Client: The target is the bacterial Immunity protein 8 of a polymorphic toxin system: MFVRAELRSLFSSDVDDLRSYSSAESFRVTVRAMIGPKGEPGEESFDFDVCSPAWLADELGRRPLIAGRCRLFMAQFSYEAVEGYVLQQIAGATGDDWGEVAAKLSRWAYWEFEDYVVSPGC

The starting design is a 74-residue minibinder: SRRSYRILRGFFLEYIERFIAFVRREGYSAEEFERLRREFLAAGTIPELRRRFDEFFEAAREFQRELYARKARQ

Predicted structure:
């Protein structure tokens, strides 16, 4: 079987209207992508932060390092660019079942169930 | 604003309806989620919408965790 992902919605707990959000120079906005199997009901959350270089500089002034996973960097927030990024990641994530697809999506976003999936045997 | 309220309410409600359809397709009672939807629909402010949605979403997460646990037992 060949499973593909579909974006169902894209929103943020930090911003009421993400499409019209106008960022300051320093920003970090958590974005939630609800993604599920194409043609089937069901969806799961895939979260990532959209961050500015100024935010990163501020964080590194407070701690010695910051990991890059689940972070997308841009100078100014653009909904269209963020949506385009998510759609590009989705297009590259296919597999034999949803678990495999979601695991691929977890490479760039925090998948809410990533700690519940049984790994294929070694 | 009222525009932001309507936009956010629409996004959350679309998820809620899709999840209820998913629960029914899986062969389970959606009664708990239908109750949570009624509470969400009663929200009159953006903070209330977010709070009620979080309650719905957390219940939905628990349901999905149980499904993953069942699959792992096969």
């Amino acid at each position: 079987m060949f499973v593909r992902a579909e974006l169902r919605s894209l929103f943020s707990s930090d911003v009421d209207d993400l499409r019209s959000y106008s960022s300051a120079e320093s920003f970090r906005v958590t974005v939630r992508a609800m993604i599920g199997p194409k043609g089937e009901p069901g969806e799961e959350s895939f979260d990532f932060d959209v961050c500015s270089p100024a935010w990163l500089a501020d964080e590194l002034g407070r701690r010695p390092l910051i990991a890059g996973r689940c972070r997308l960097f841009m100078a100014q927030f653009s909904y269209e660019a963020v949506e385009g990024y998510v759609l590009q990641q989705i297009a590259g994530a296919t597999g034999d079942d949803w678990g495999e697809v979601a695991a691929k999506l977890s490479r760039w976003a925090y998948w809410e169930f990533e700690d519940y999936v049984v790994s294929p045997g070694c | 604003s009222r525009r932001s309220y309507r936009i956010l309410r629409g996004f959350f409600l679309e998820y809620i309806e899709r999840f209820i359809a998913f629960v029914r397709r899986e062969g389970y009672s959606a009664e708990e989620f239908e109750r949570l939807r009624r509470e969400f629909l009663a929200a009159g402010t953006i903070p209330e919408l977010r709070r009620r949605f979080d309650e719905f979403f957390e219940a939905a997460r628990e349901f999905q965790r149980e499904l993953y646990a069942r699959k792992a037992r096969q």

Consultant: Every structure and binding outcome here is predicted, and none is measured.

Client: What does Q64K, in the binder's third helix, do to the strength of the complex?

Consultant: It is predicted to strengthen it greatly. The glutamine rests against target F113. Lysine keeps that contact, adding a salt bridge to target E112 and a hydrogen bond to the backbone of target E43. Its long, positively charged side chain seems well matched to this acidic patch. Q64K becomes the running best.

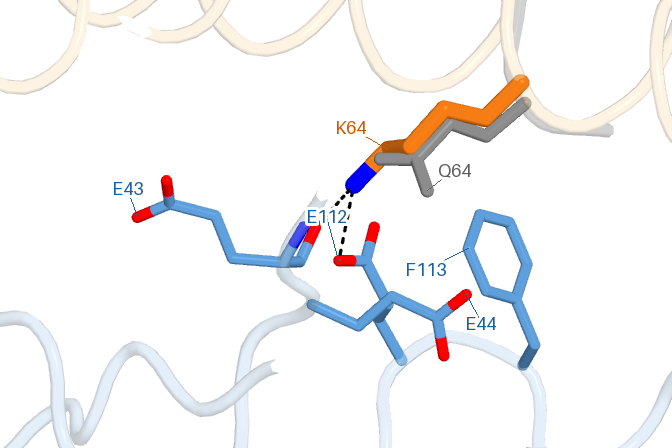
Q64K beside target E43, E44, E112 and F113, with the old side chain gray, the new one orange and target residues blue. Throughout, dashed lines are the polar contacts of just the one model drawn; a bond that most other predictions lack is treated as absent in the text.

Client: Would the L8S variant, in the first helix, bind less well than the running best?

Consultant: No, it is expected to bind about as well. Leucine leans on target D16, while serine finds no lasting partner. Other contacts are both lost and gained, so the leucine's packing looks dispensable. With no advantage to serine, L8 stays.

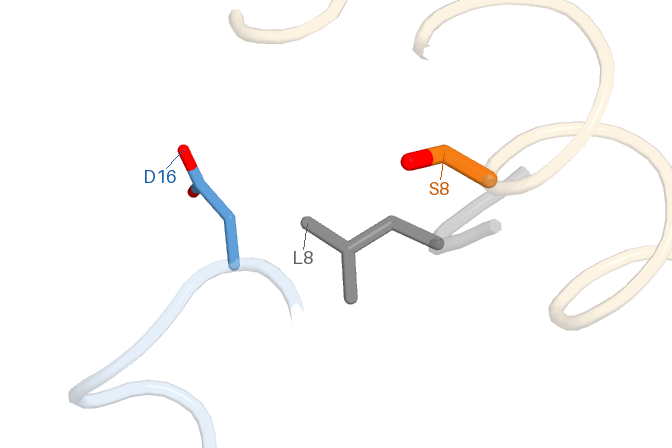
L8S beside target D16.

Client: Does F57Y, in the third helix, weaken or strengthen binding?

Consultant: It sharply weakens predicted binding. Phenylalanine lies against target R32 and M34. Tyrosine keeps R32 and hydrogen bonds to target S45 and E112, but loses M34. The new bonds may not repay the lost nonpolar packing and the cost of stripping water from a hydroxyl.

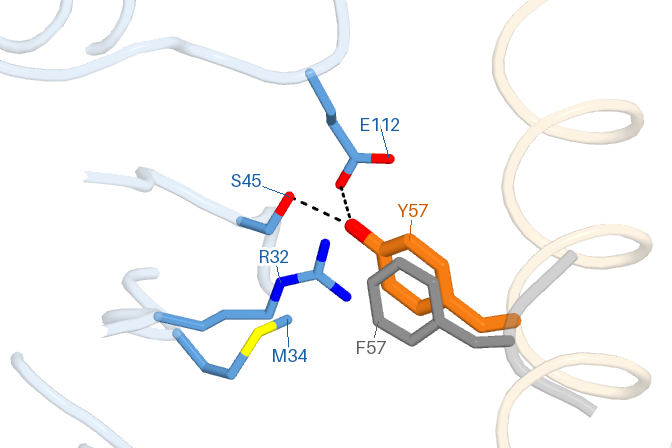
F57Y among target R32, M34, S45 and E112.

Client: What does K64M do to the strength of the complex?

Consultant: It weakens the modelled complex severely. The binder no longer has a reliable placement, so I can't describe new contacts. Methionine has similar reach to lysine but cannot form the salt bridge to target E112 or donate the bond to target E43, which may explain the drop.

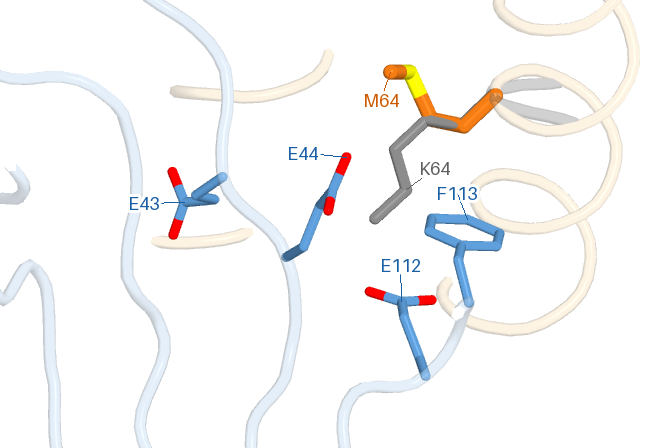
K64M laid onto the earlier pose, with target E43, E44, E112 and F113.

Client: Would Y68P, late in the third helix, bind less well than the running best?

Consultant: Yes, far less well, by prediction. Tyrosine hydrogen bonds to target E44 and nestles against it and target F113. With proline, the docking is uncertain. Proline removes both ring and hydroxyl, and may also distort the helix.

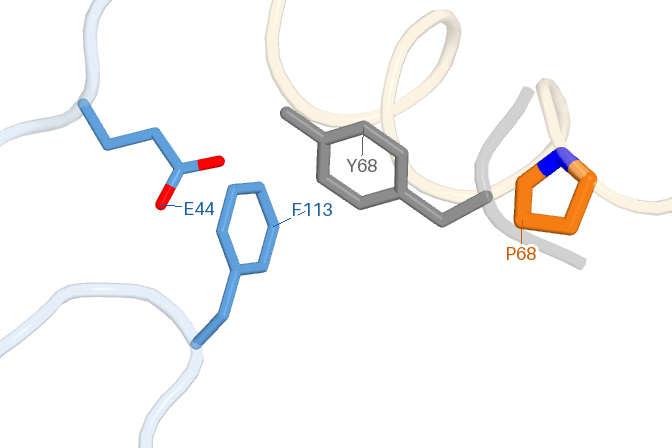
Y68P laid onto the earlier pose, with target E44 and F113.

Client: Does K64G weaken or strengthen binding?

Consultant: It greatly weakens computed binding, and no dependable arrangement emerges. Glycine has no side chain to reach target E43, E112 or F113. It can also loosen a helix, but helix-friendly methionine fares badly too, so the missing charged tip is the likelier shared cause.

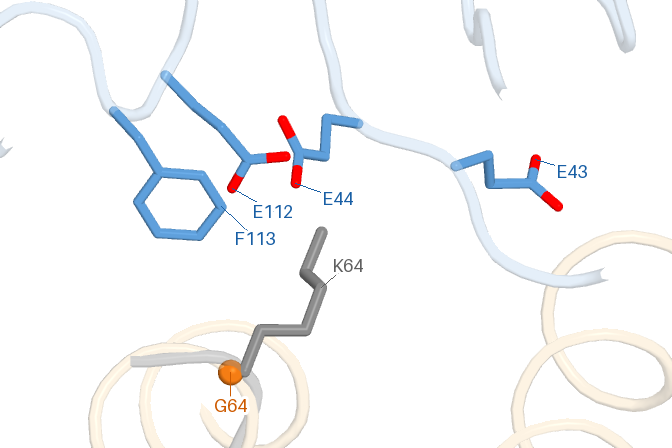
K64G laid onto the earlier pose, with target E43, E44, E112 and F113.

Client: What does L8D do to the strength of the complex?

Consultant: It is predicted to weaken it substantially. Aspartate gives up leucine's contact with target D16, and the binder shifts. Serine loses that contact harmlessly, so the probable trouble is a negative charge near target D16 and D17.

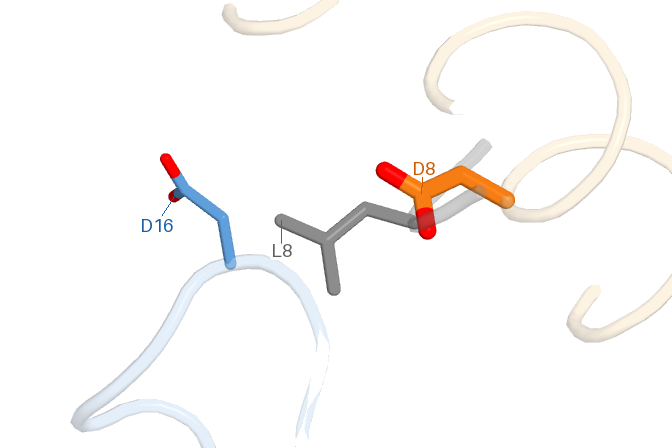
L8D beside target D16.

Client: Would the Y68V variant bind less well than the running best?

Consultant: Yes, its expected binding is much poorer, and its position on the target is unclear. Valine is nonpolar, but it cannot replace tyrosine's hydrogen bond to target E44 and is probably too short to cover target F113.

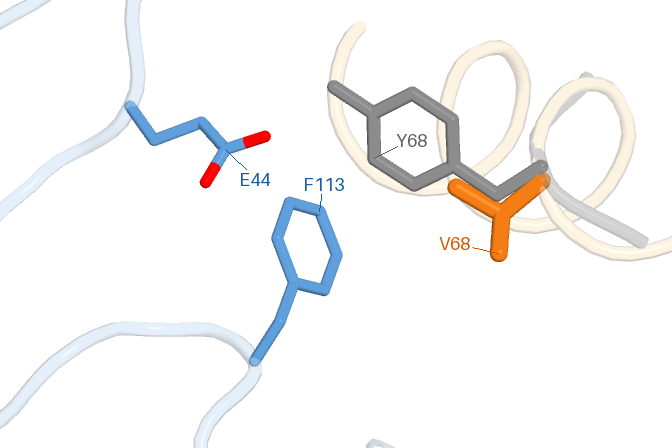
Y68V laid onto the earlier pose, with target E44 and F113.

Client: Does F57T weaken or strengthen binding?

Consultant: It weakens modelled binding by a wide margin. The binder sits differently, with threonine hydrogen bonding to target R4 and touching target A91, in place of the ring's contacts with target R32 and M34. Taken with F57Y, this suggests that a large, wholly nonpolar side chain suits the original site.

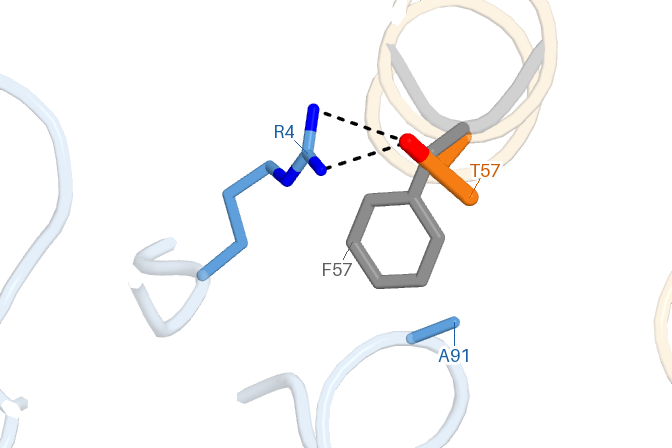
F57T with target R4 and A91, the old binder laid onto the new pose.

Client: What does L8Y do to the strength of the complex?

Consultant: The predicted complex is far weaker. Leucine fits beside target D16, but the tyrosine variant has no trustworthy docking, so contacts can't settle why. Since small serine is tolerated, the ring may be too bulky.

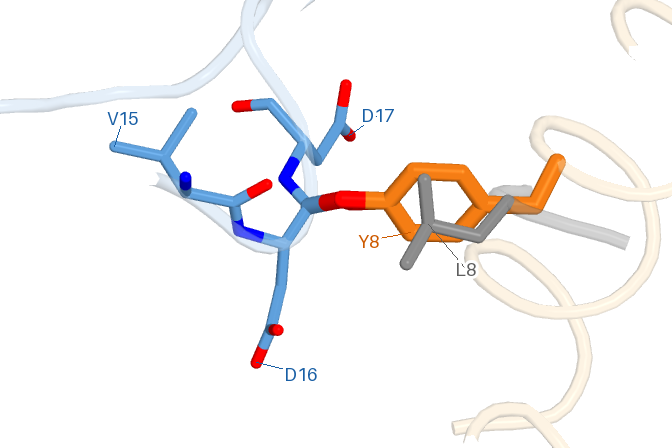
L8Y near target V15, D16 and D17.

Client: Would Y15L, in the first helix, bind less well than the running best?

Consultant: Yes, it is computed to bind far less well. Tyrosine lies across target M34 and E43, and with leucine the binder finds no definite seat. A shorter, branched side chain probably cannot replace that broad, flat surface.

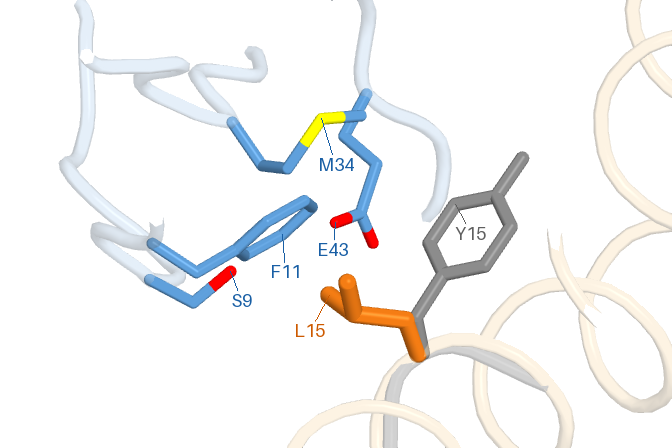
Y15L laid onto the earlier pose, with target S9, F11, M34 and E43.

Client: Does R18K, a turn further along, weaken or strengthen binding?

Consultant: It markedly weakens predicted binding and leaves the placement unresolved. Arginine forms a salt bridge with target E43, despite the like charge of target R8 nearby. Lysine is also positive, so arginine's reach or its forked hydrogen-bonding tip appears to matter.

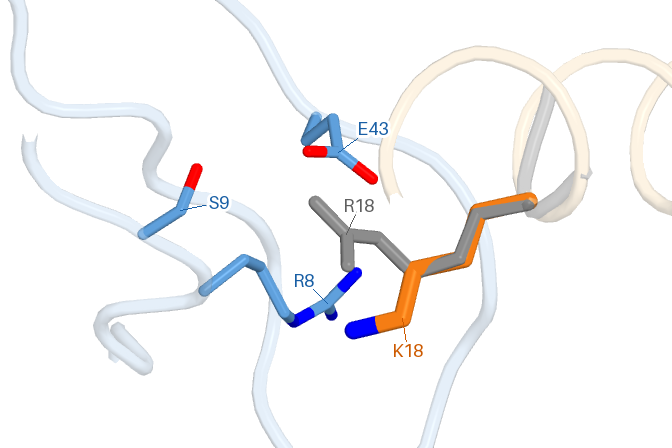
R18K laid onto the earlier pose, with target R8, S9 and E43.

Client: What does R25S, late in the first helix, do to the strength of the complex?

Consultant: It strengthens the modelled complex greatly. In the running best, arginine rests on target P41, which serine only grazes. Elsewhere, a backbone hydrogen bond appears between binder R65 and target Y116. The local contacts don't explain so large a gain. The running best is now Q64K+R25S.

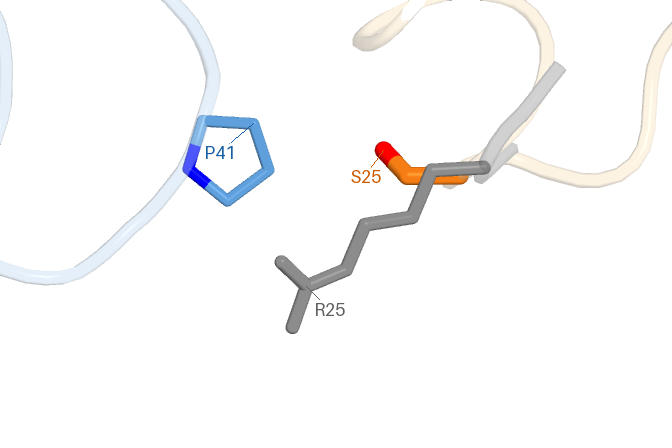
R25S beside target P41.

Client: Would the Y68S variant bind less well than that running best?

Consultant: Yes, predicted binding falls steeply, with no convincing bound arrangement. Serine has a hydroxyl, but probably holds it too far from target E44, and offers no ring to target F113. As with proline and valine, tyrosine's reach and surface seem to be missed.

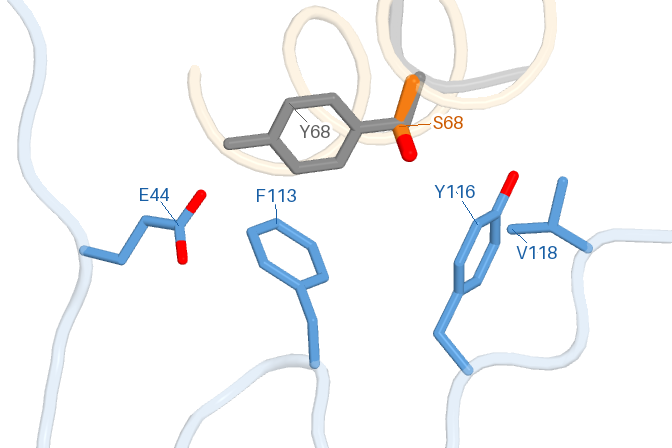
Y68S laid onto the earlier pose, with target E44, F113, Y116 and V118.

Client: Does F11T, in the binder's first helix, weaken or strengthen binding?

Consultant: It strengthens computed binding. The binder's phenylalanine only brushes target L10, whereas threonine settles against the target's own F11. The smaller side chain may fit this strand surface better. F11T joins the running best.

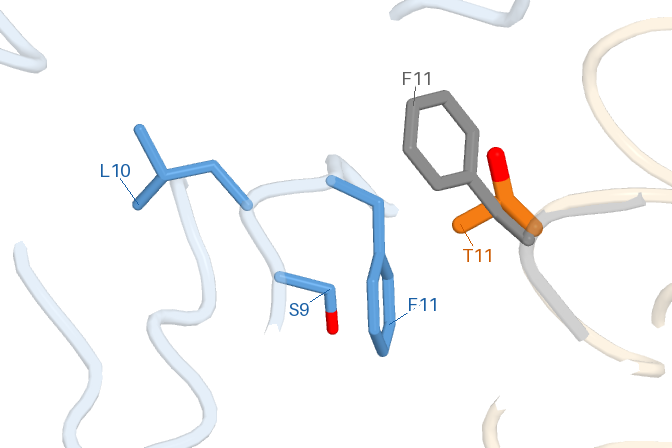
Binder F11T with target S9, L10 and F11.

Client: What does I7R, a turn earlier, do to the strength of the complex?

Consultant: Nothing notable is predicted. Isoleucine's packing against target D17 becomes a salt bridge, while binder L8 loses touch with target D16. The changes may cancel, or competition from water may leave the bridge worth little. I7 stays.

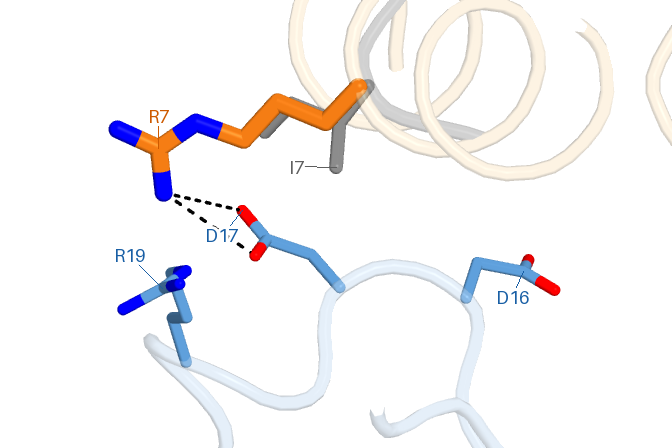
I7R near target D16, D17 and R19.

Client: Which design is best overall?

Consultant: Q64K+R25S+F11T, which has a confidently modelled interface and is predicted to bind far better than the start: SRRSYRILRGTFLEYIERFIAFVRSEGYSAEEFERLRREFLAAGTIPELRRRFDEFFEAAREFKRELYARKARQ

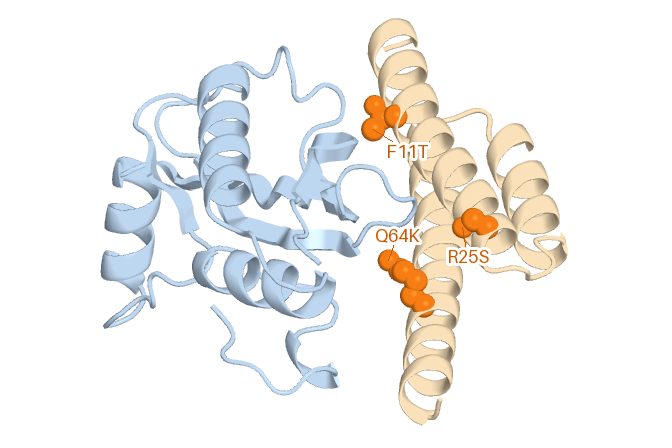
The whole final complex, with the target pale blue, the binder pale orange and the side chains changed by Q64K+R25S+F11T as orange spheres.

Client: So what does this target want from a binder?

Consultant: The predictions favor aromatic packing and well-placed positive charges on the first and third helices. Binder Y15 covers target M34 and E43, binder F57 meets target R32, M34 and S45, and binder Y68 engages target E44 and F113. Lysine is favored at binder position 64, by target E112 and the E43 backbone, and arginine at 18, paired with target E43. Binder F12 and F53 also contact target F11, and binder R3 and R50 pair with target D17 and D16, though no variant tests them.

Smaller side chains are favored at binder positions 11 and 25, threonine and serine respectively, while 7 tolerates arginine and 8 tolerates serine. The predictions argue against negative charge or a bulky ring at 8, losing the rings at 15, 57 or 68, and losing the charge at 64. Even the conservative-looking F57Y and R18K are expected to cost a great deal of binding.